A nanobody against a Vibrio helix-turn-helix transcriptional regulator

The nanobody covered a mostly helical surface of a Vibrio helix-turn-helix transcriptional regulator, where aromatic side chains lay among lysines, arginines and asparagines beside a short loop. The structures and binding effects described here were all predicted, and none came from measurement.

Target sequence: LLFREKLNERKMLSCVVFEKKVYDVVKNDITKKWSLEDVCKLTYTSESTLKRKLKDTGSSLSKIILNVRINHAANLLKKTRLSVEEVSSQSGFSSSSYFCKKFRERYGLSPMQFRRKFTR

Starting nanobody (VHH) sequence: QVQLQESGGGLVQAGGSLRLSCAASRSLSSISGMNWYRQPPGMQRELVATIWDERYINYADSVKGRFTISRDRARNTVYLQMNSLKPEDTGVYYCNAFLFGSSGGLDLEYWGQGTQVTVSS

Predicted starting complex, target first:
Amino acid sequence: LLFREKLNERKMLSCVVFEKKVYDVVKNDITKKWSLEDVCKLTYTSESTLKRKLKDTGSSLSKIILNVRINHAANLLKKTRLSVEEVSSQSGFSSSSYFCKKFRERYGLSPMQFRRKFTR
Amino acid sequence: QVQLQESGGGLVQAGGSLRLSCAASRSLSSISGMNWYRQPPGMQRELVATIWDERYINYADSVKGRFTISRDRARNTVYLQMNSLKPEDTGVYYCNAFLFGSSGGLDLEYWGQGTQVTVSS
């Protein structure tokens, strides 16, 4: 019983560390059209291992790419005066409407609300 | 690590009210957001309300005018006042804390265990 709990905890920690590794890889080239193959090469894993490790934390490569891009957009909104359209484009989104929807889903605020809160 | 604990759920008649609370185990920074989500039976989890601070609050259209989110930073607690409850408001309500990665780092998310709200007709 006890060793199963410690094994499960250790497995979860390993998956969280791996998720951050994938996040950092994607963050190095935010607008790149990332494939599973690209990320596997940089993380030294197989596609099946990558998918399994991400799934174990409730994630996926597409979710991580989205999270990286939305966080990047949030930081552009805070640090620059770029238009929402420019922020969307420079964060790797092809559609400003899709960007605004995902931004609100992530932060609960529109891009303009977020900017207003975080610019001083 | 932040732990979130919801309370205040229960069974209520349509038209009634409930107040949900979510206590955080420690103080969260000014760059944190607090959310309420709900998961109706057999459906996907949906965002209900967001509060970063008193001037930055949003609601799902389905609850506007009926629900009020508030935050007491001194008590590390967020509240959801739910009035004029309808059977479609039934579900498990989850508290969520979101810490924005302001330096381009990973955003951090914390989830509570959920509290059941059942609205009978």
């Amino acid at each position: 019983l006890l060793f199963r709990e410690k094994l499960n905890e250790r497995k979860m920690l390993s998956c969280v560390v791996f998720e951050k590794k994938v996040y950092d890889v994607v963050k190095n080239d935010i607008t790149k059209k990332w494939s599973l193959e690209d990320v596997c090469k940089l993380t030294y894993t197989s596609e099946s291992t990558l998918k399994r490790k991400l799934k174990d934390t409730g994630s996926s490569l597409s979710k991580i790419i989205l999270n990286v891009r939305i966080n990047h957009a949030a930081n552009l909104l805070k640090k620059t005066r770029l238009s929402v359209e420019e922020v969307s484009s420079q964060s790797g989104f092809s559609s400003s409407s899709y960007f605004c929807k995902k931004f609100r889903e992530r932060y609960g605020l529109s891009p303009m609300q977020f900017r207003r809160k975080f610019t001083r | 690590q932040v732990q979130l604990q919801e309370s205040g759920g229960g069974l209520v008649q349509a038209g009634g009210s409930l107040r949900l609370s979510c206590a955080a185990s420690r103080s969260l920074s000014s760059i944190s957001g607090m959310n309420w989500y709900r998961q109706p039976p057999g459906m996907q989890r949906e965002l209900v309300a967001t509060i970063w601070d008193e001037r930055y609050i949003n609601y799902a259209d389905s609850v506007k005018g009926r629900f009020t989110i508030s935050r007491d930073r001194a008590r590390n607690t967020v509240y959801l006042q739910m009035n004029s409850l309808k059977p479609e408001d039934t579900g498990v309500y989850y508290c969520n804390a979101f810490l924005f990665g302001s330096s381009g780092g990973l955003d951090l998310e914390y989830w509570g265990q959920g509290t059941q709200v059942t609205v009978s007709s």

Numbering is sequential along each chain and follows no antibody scheme. At the start, the binder's CDR2 lay against the target's Tyr107, the Gly108–Leu109 loop and the helix from Gln113 to Phe118. CDR3 reached from target Arg106 and Tyr107 across Asn71 and Asn75 to Tyr23 and Lys27. All substitutions were in the binder, and each mutant was compared with the parent, meaning the best design up to that point.

The mutant with S30D, G101I and L106I was predicted to bind far worse and had no reliable pose. In the parent, Ser30 grazed target Lys117, the Gly101 backbone hydrogen-bonded to target Asn71 and Asn75, and Leu106 rested on target Tyr23. A branched side chain at 101 may have hindered that close backbone approach, though it was not tested alone.

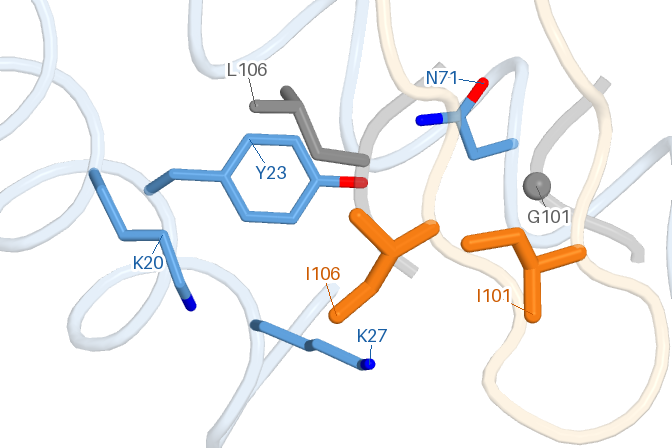
Binder substitutions L106I and G101I near target Lys20, Tyr23, Lys27 and Asn71, with old side chains gray, new ones orange and target residues blue. Throughout, dashed lines are the polar contacts of just the one model drawn; a bond that most other predictions lack is treated as absent in the text.

Relative to the parent, D53N, Y59N and G105K made the predicted interaction far weaker, with no dependable pose. Binder Asp53 had formed a salt bridge with target Lys117, which neutral asparagine cannot do, while Tyr59 only brushed target Arg104. The Gly105 backbone had bonded to target Tyr23 and Asn71, and a lysine there may have been repelled by target Lys27.

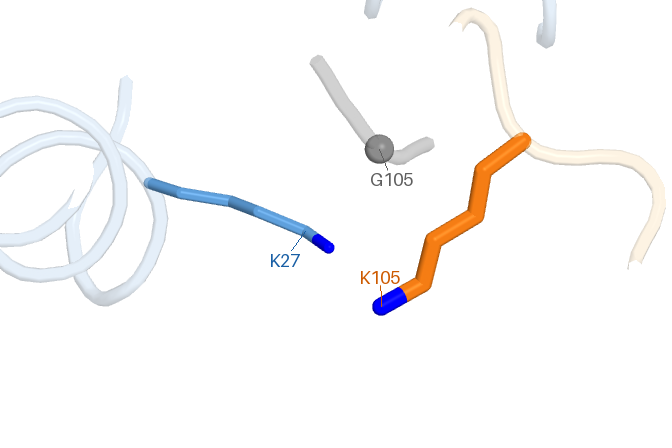
G105K near target Lys27, with the mutant overlaid on the parent's pose.

For N58Q, S102V and G104A, the predicted call was greatly reduced binding, without a settled pose. Binder Asn58 had touched target Arg104 and hydrogen-bonded to Gln113 and the Gly108 backbone, a spacing that the longer glutamine might not match. Ser102 had been marginal, but the Gly104 backbone had bonded to target Lys27, and alanine allows fewer backbone shapes.

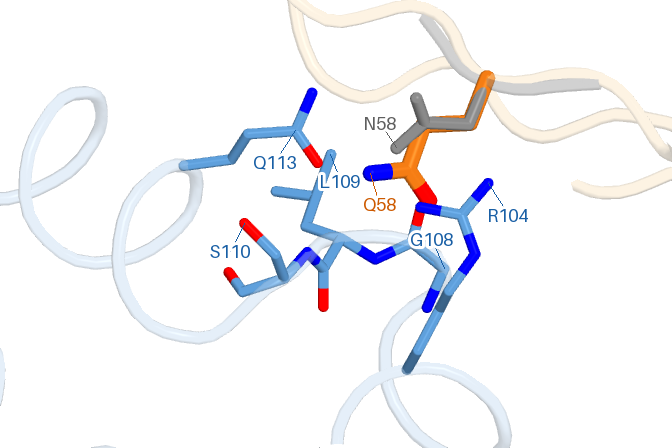
N58Q overlaid on the parent's pose, beside target Arg104, Gly108, Leu109 and Gln113.

Benchmarked against the parent, the Y59R, F100R and L106V mutant ranked far lower for predicted binding and could not be placed confidently. Binder Phe100 had lain against target Ala74, Asn75, Tyr107 and Phe114, so arginine probably brought charge into a largely nonpolar site. Arg59 also added positive charge near target Arg104, and Val106 offered less reach toward target Tyr23.

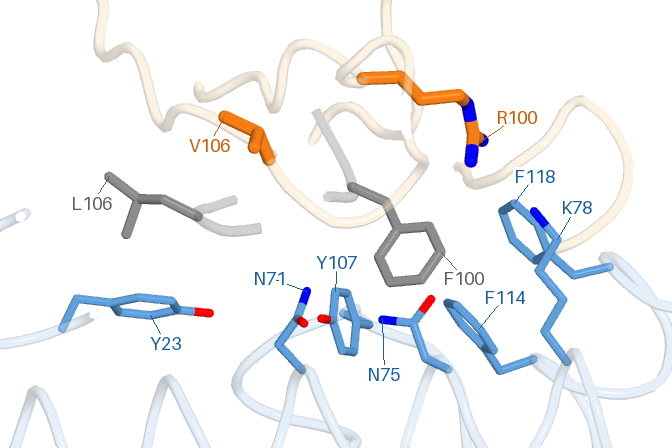
F100R and L106V overlaid on the parent's pose, with target Tyr23, Asn75, Tyr107 and Phe114.

Applied to the parent, Y56D, G105L and D107V strongly disfavored binding in the prediction, leaving the pose uncertain. Binder Tyr56 had covered target Leu109, Arg116 and Lys117 and bonded to the backbone of the latter two. Asp107 had paired with target Arg106 and hydrogen-bonded to Asn71 and Tyr107. The mutant gave up both the ring and the carboxylate, while leucine may have crowded the backbone contacts at 105.

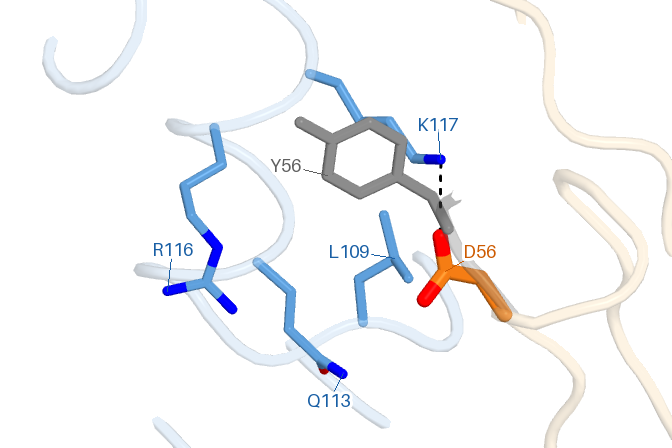
Y56D beside target Leu109, Gln113, Arg116 and Lys117.

With Y56T, L106F and D107P on the binder, predicted binding was probably down. Thr56 kept only the contact with target Leu109, and Pro107 lay against target Asn71 without aspartate's salt bridge or hydrogen bonds. Phe106 spread from target Tyr23 onto Lys27, Val68, Asn71 and His72, and binder Phe100 reached target Phe118. The extra packing apparently did not offset the lost polar contacts, which included those from binder Asn58 to target Gln113 and Gly101 to target Asn71.

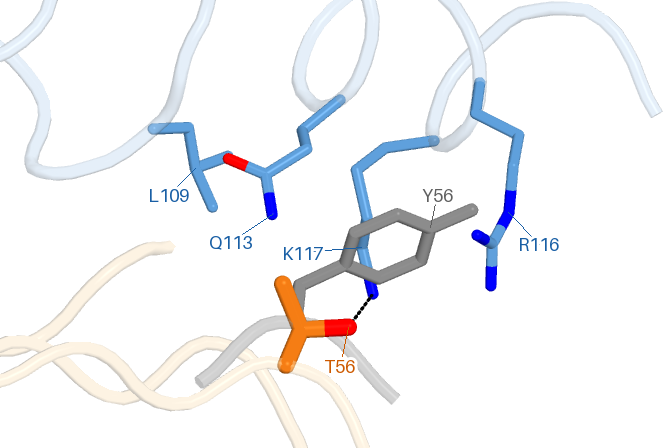
Y56T beside target Leu109, Gln113, Arg116 and Lys117.

The mutant with F98L, L106P and E109D was predicted to bind better, and it became the parent. Binder Leu98 kept phenylalanine's contact with target Tyr107 but left Arg106. That arginine now formed a salt bridge with binder Asp109, where the longer glutamate had made no steady contact. Pro106 stayed on target Tyr23 and may have stiffened CDR3.

Elsewhere, binder Leu47 met target Glu105, the Tyr59 backbone bonded to target Arg104, Phe100 traded target Ala74 for Phe118, and Tyr56 let go of target Arg116. The new salt bridge was a plausible contributor, but no substitution could be credited alone.

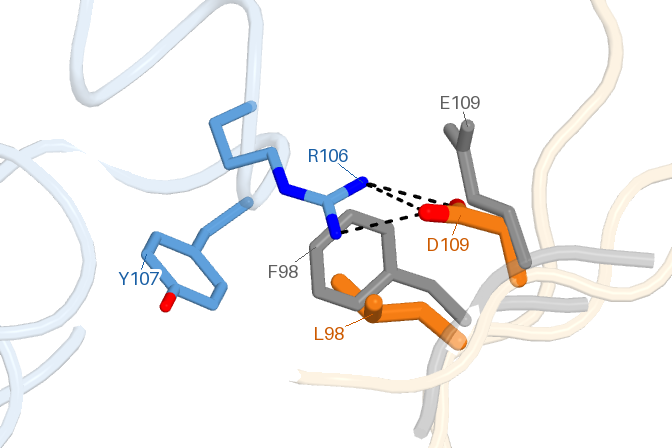
F98L and E109D beside target Arg106 and Tyr107.

Relative to this parent, Y56Q, G105F and P106Y made the modelled interaction far weaker, and no convincing pose emerged. Binder Tyr56 had lain along target Leu109, Gln113 and Lys117, Gly105 had just grazed target Asn71, and Pro106 had sat on target Tyr23. Adjacent aromatic rings replacing glycine and proline may have reshaped the CDR3 tip.

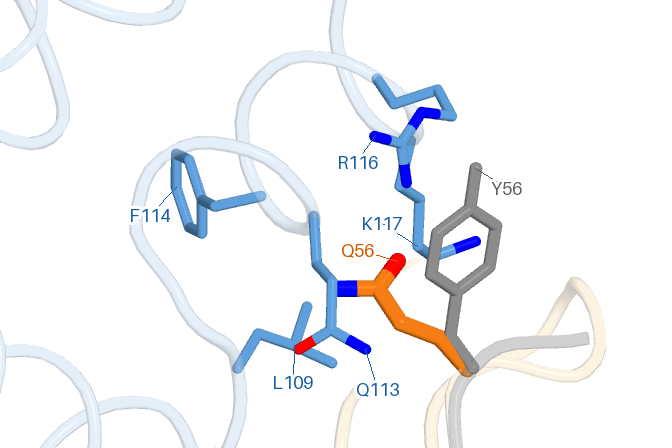
Y56Q overlaid on the parent's pose, with target Leu109, Gln113, Phe114, Arg116 and Lys117.

For Y56M, D107S and D109N, the predicted call was much poorer binding, with no reliable pose. Methionine could not repeat tyrosine's side-chain hydrogen bonding. Binder Asp107 had bonded to target Asn71 and Tyr107, and Asp109 had paired with target Arg106. Neutralizing both acids likely left that arginine without a charged partner.

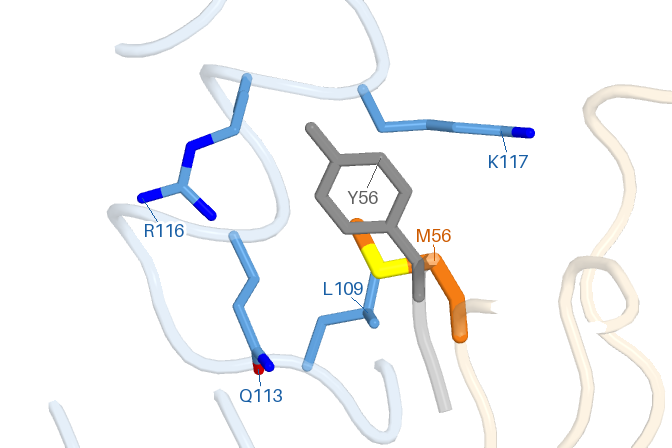
Y56M beside target Leu109, Gln113, Arg116 and Lys117.

Benchmarked against the parent, the G33A, F100L and S103D mutant ranked higher for predicted binding and was carried forward. Binder Leu100 held target Tyr107 and Phe118 but gave up Phe114, which binder Trp52 picked up. Binder Asp107 regained its salt bridge to target Arg106, and Leu47 left target Glu105. Positions 33 and 103 made no steady contact before or after, so any effect from loop shape or added negative charge was indirect. The contacts did not show which substitution mattered.

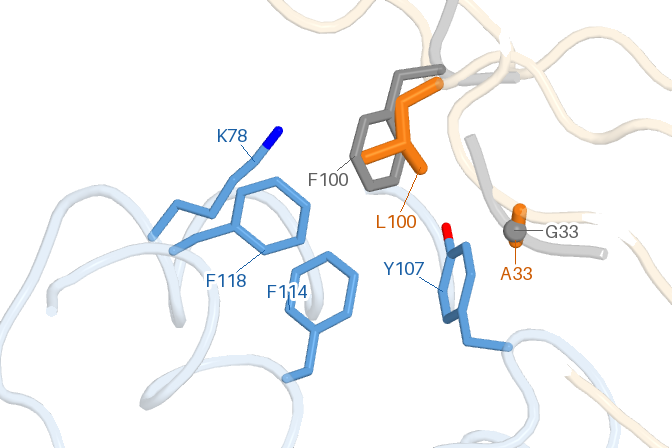
F100L and G33A, with target Lys78, Tyr107, Phe114 and Phe118.

Applied to the new parent, Y56T, D107P and L108I were about neutral for predicted binding and were not kept. Binder Thr56 still touched target Leu109 and Lys117 but lost Gln113 and the bond to the Lys117 backbone. Pro107 retained only packing against target Tyr107, and position 108 stayed out of contact. Binder Trp52 left target Phe114, while Ile31 gained target Phe118 and the Gly104 backbone bonded to target Asn71 and Asn75. These gains may have compensated, as may Asp109, which was absent when Y56T and D107P appeared earlier.

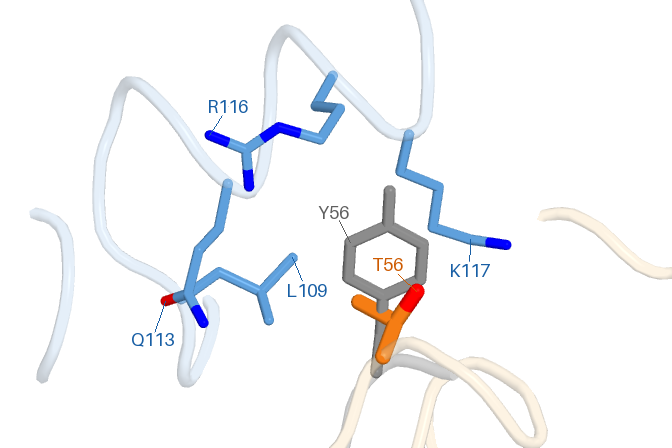
Y56T with target Leu109, Gln113, Arg116 and Lys117.

With T50R, L98D and G104N on the binder, predicted binding was far down and the pose unresolved. Binder Thr50 had sat against target Gly108, where arginine probably lacked room. Asp98 put a charge where leucine had touched the ring of target Tyr107, and Asn104 replaced the glycine whose backbone bonded to target Lys27.

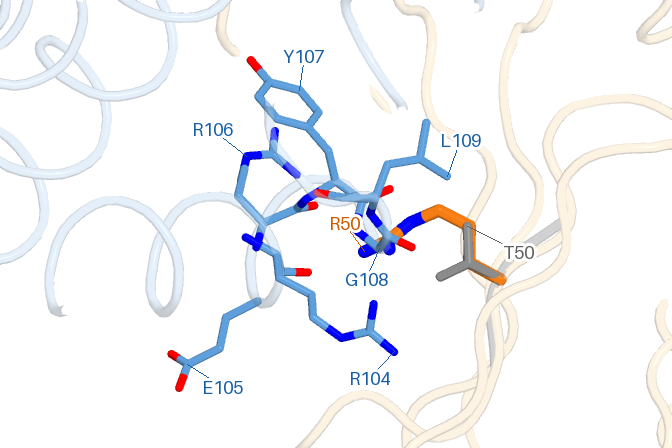
T50R overlaid on the parent's pose, beside target residues Arg104 through Leu109.

The mutant with N58Q, L100D and P106S was predicted to bind far worse, with no trustworthy pose. Aspartate at 100 seemed poorly suited to target Tyr107 and Phe118, much as arginine had. Ser106 offered target Tyr23 less nonpolar surface than proline, and Gln58 again lengthened the side chain linking target Gly108 and Gln113.

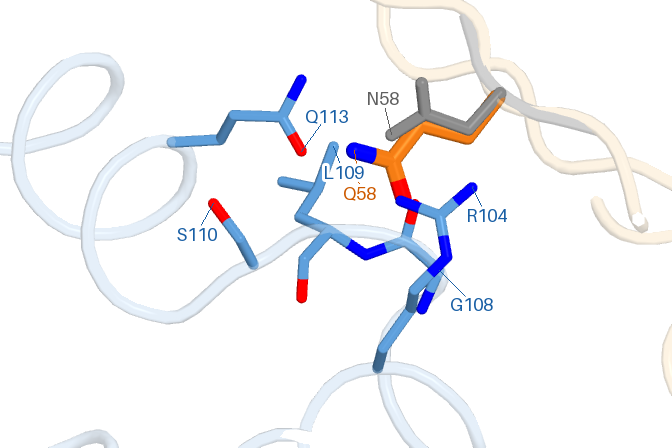
N58Q overlaid on the parent's pose, with target Arg104, Gly108, Leu109, Ser110 and Gln113.

Relative to the parent, Y56T, G105F and P106F made the predicted interaction weaker. Binder Thr56 kept target Leu109 and Lys117 but lost Gln113 and the hydrogen bond, and Trp52 left target Phe114. Phe105, like the glycine before it, scarcely reached target Asn71, while Phe106 added target Lys20 to Tyr23. Since Y56T had also appeared in a neutral mutant, the new rings were plausible causes, though the contacts did not explain how.

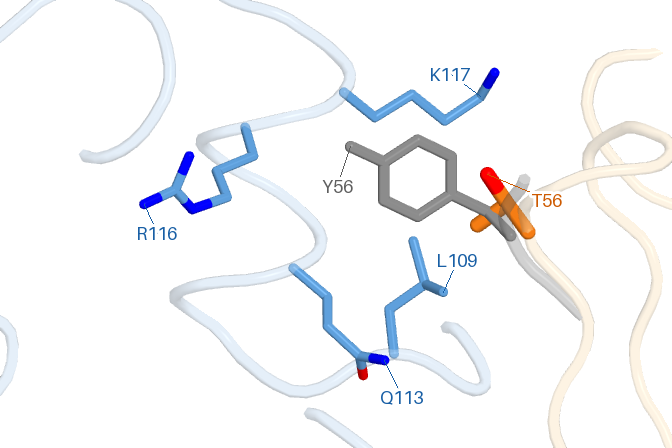
Y56T next to target Leu109, Gln113, Arg116 and Lys117.

For T50K, L98W and G104Q, the predicted call was sharply reduced binding, without a credible pose. Binder Lys50 put a long, charged side chain against target Gly108. Tryptophan may have overfilled the space by target Tyr107 that had accepted phenylalanine and leucine, and Gln104 removed the flexible glycine facing target Lys27.

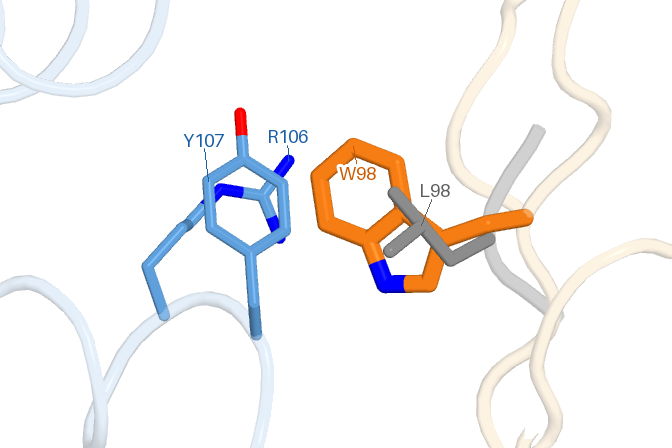
L98W overlaid on the parent's pose, beside target Arg106 and Tyr107.

Benchmarked against the parent, the Y59F, L100G and D109H mutant ranked far lower for predicted binding. Binder Phe59 brushed target Arg104 as tyrosine had, but Gly100 lost all steady contact, leaving target Tyr107 and Phe118 without leucine's packing. His109 lay against target Arg106 and hydrogen-bonded to it in place of the salt bridge. Binder Asp107 likewise traded its salt bridge for a backbone bond to that arginine and lost target Asn71. The new hydrogen bonds apparently could not replace nonpolar packing and charge pairing.

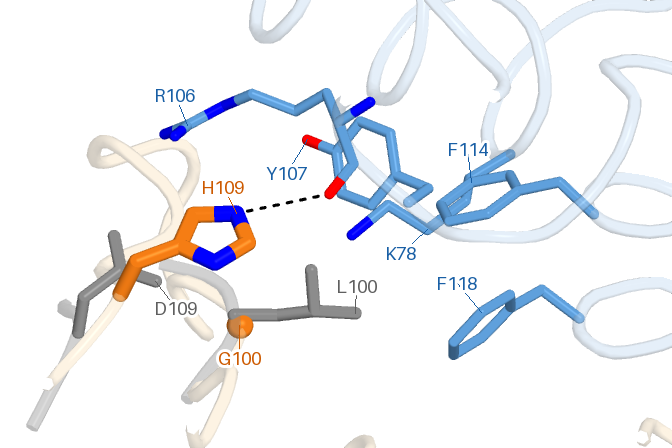
L100G and D109H, with target Lys78, Arg106, Tyr107, Phe114 and Phe118.

Applied to the parent, T50N, W52D and G105H heavily disfavored predicted binding and gave no firm pose. Binder Trp52 had bonded to the backbone of target Tyr107 and nestled among Tyr107, Leu109, Phe114, Lys117 and Phe118. A small, charged aspartate probably could not fill that site. The substitutions by target Gly108 at 50 and near target Lys27 and Asn71 at 105 may have added to the loss.

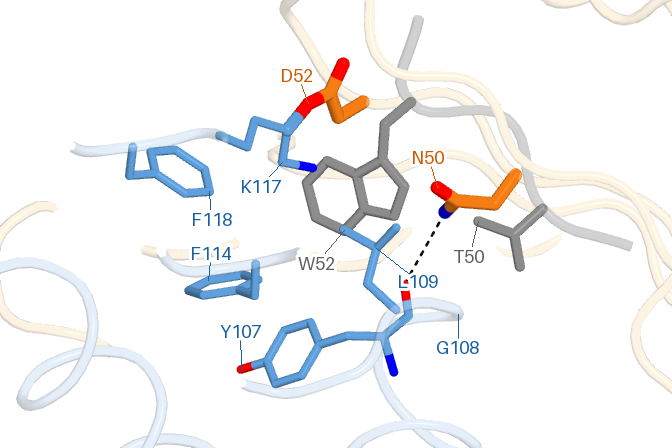
W52D and T50N, with target Tyr107, Gly108, Leu109, Phe114, Lys117 and Phe118.

With T50K, D107Y and D109Q on the binder, predicted binding was far down, and the complex had no dependable pose. Both of the binder's salt-bridge partners for target Arg106 were gone, and lysine again replaced the compact threonine at target Gly108. Either crowding or the shift toward positive charge could have been responsible.

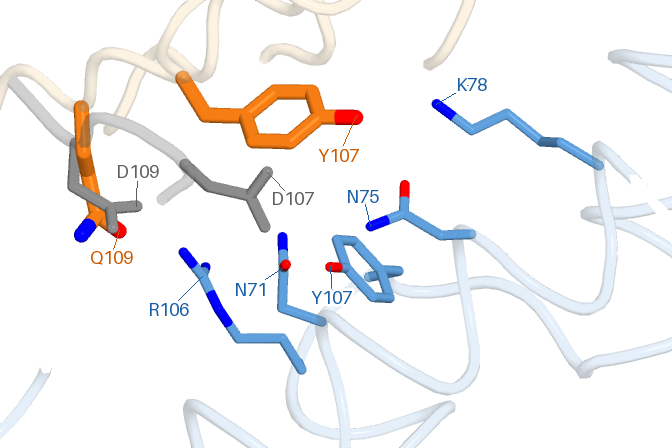
D107Y and D109Q overlaid on the parent's pose, with target Asn71, Asn75, Lys78, Arg106 and Tyr107.

The best design carried F98L, L106P and E109D together with G33A, F100L and S103D. It was predicted to bind far better than the start, with moderate confidence in the interface.

Final nanobody sequence: QVQLQESGGGLVQAGGSLRLSCAASRSLSSISAMNWYRQPPGMQRELVATIWDERYINYADSVKGRFTISRDRARNTVYLQMNSLKPEDTGVYYCNALLLGSDGGPDLDYWGQGTQVTVSS

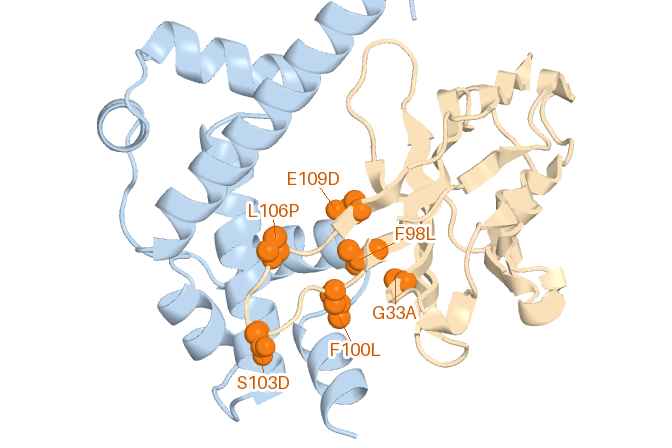
The final complex, with the target pale blue, the binder pale orange and side chains that differ from the start as orange spheres.

The predictions favored nonpolar coverage of target Tyr107, Leu109, Phe114 and Phe118, supplied by binder Trp52 and leucines at 98 and 100, with proline at 106 on target Tyr23. Around that patch they favored acids facing basic residues: binder Asp53 at target Lys117, and Asp107 and Asp109 at target Arg106. Compact Thr50 and Asn58 suited the target's Gly108 loop, and glycines suited binder positions 101, 104 and 105. Binder Tyr56 and Asp107 made useful-looking contacts but were replaceable together in one mutant.

The predictions argued against charge or glycine at binder position 100, long basic side chains at 50, bulk at 104 and 105, and removing both acids near target Arg106. Binder Lys64 remained close to target Arg104, an untested pairing of like charges. Because substitutions always came in groups, these preferences for single positions remained inferences.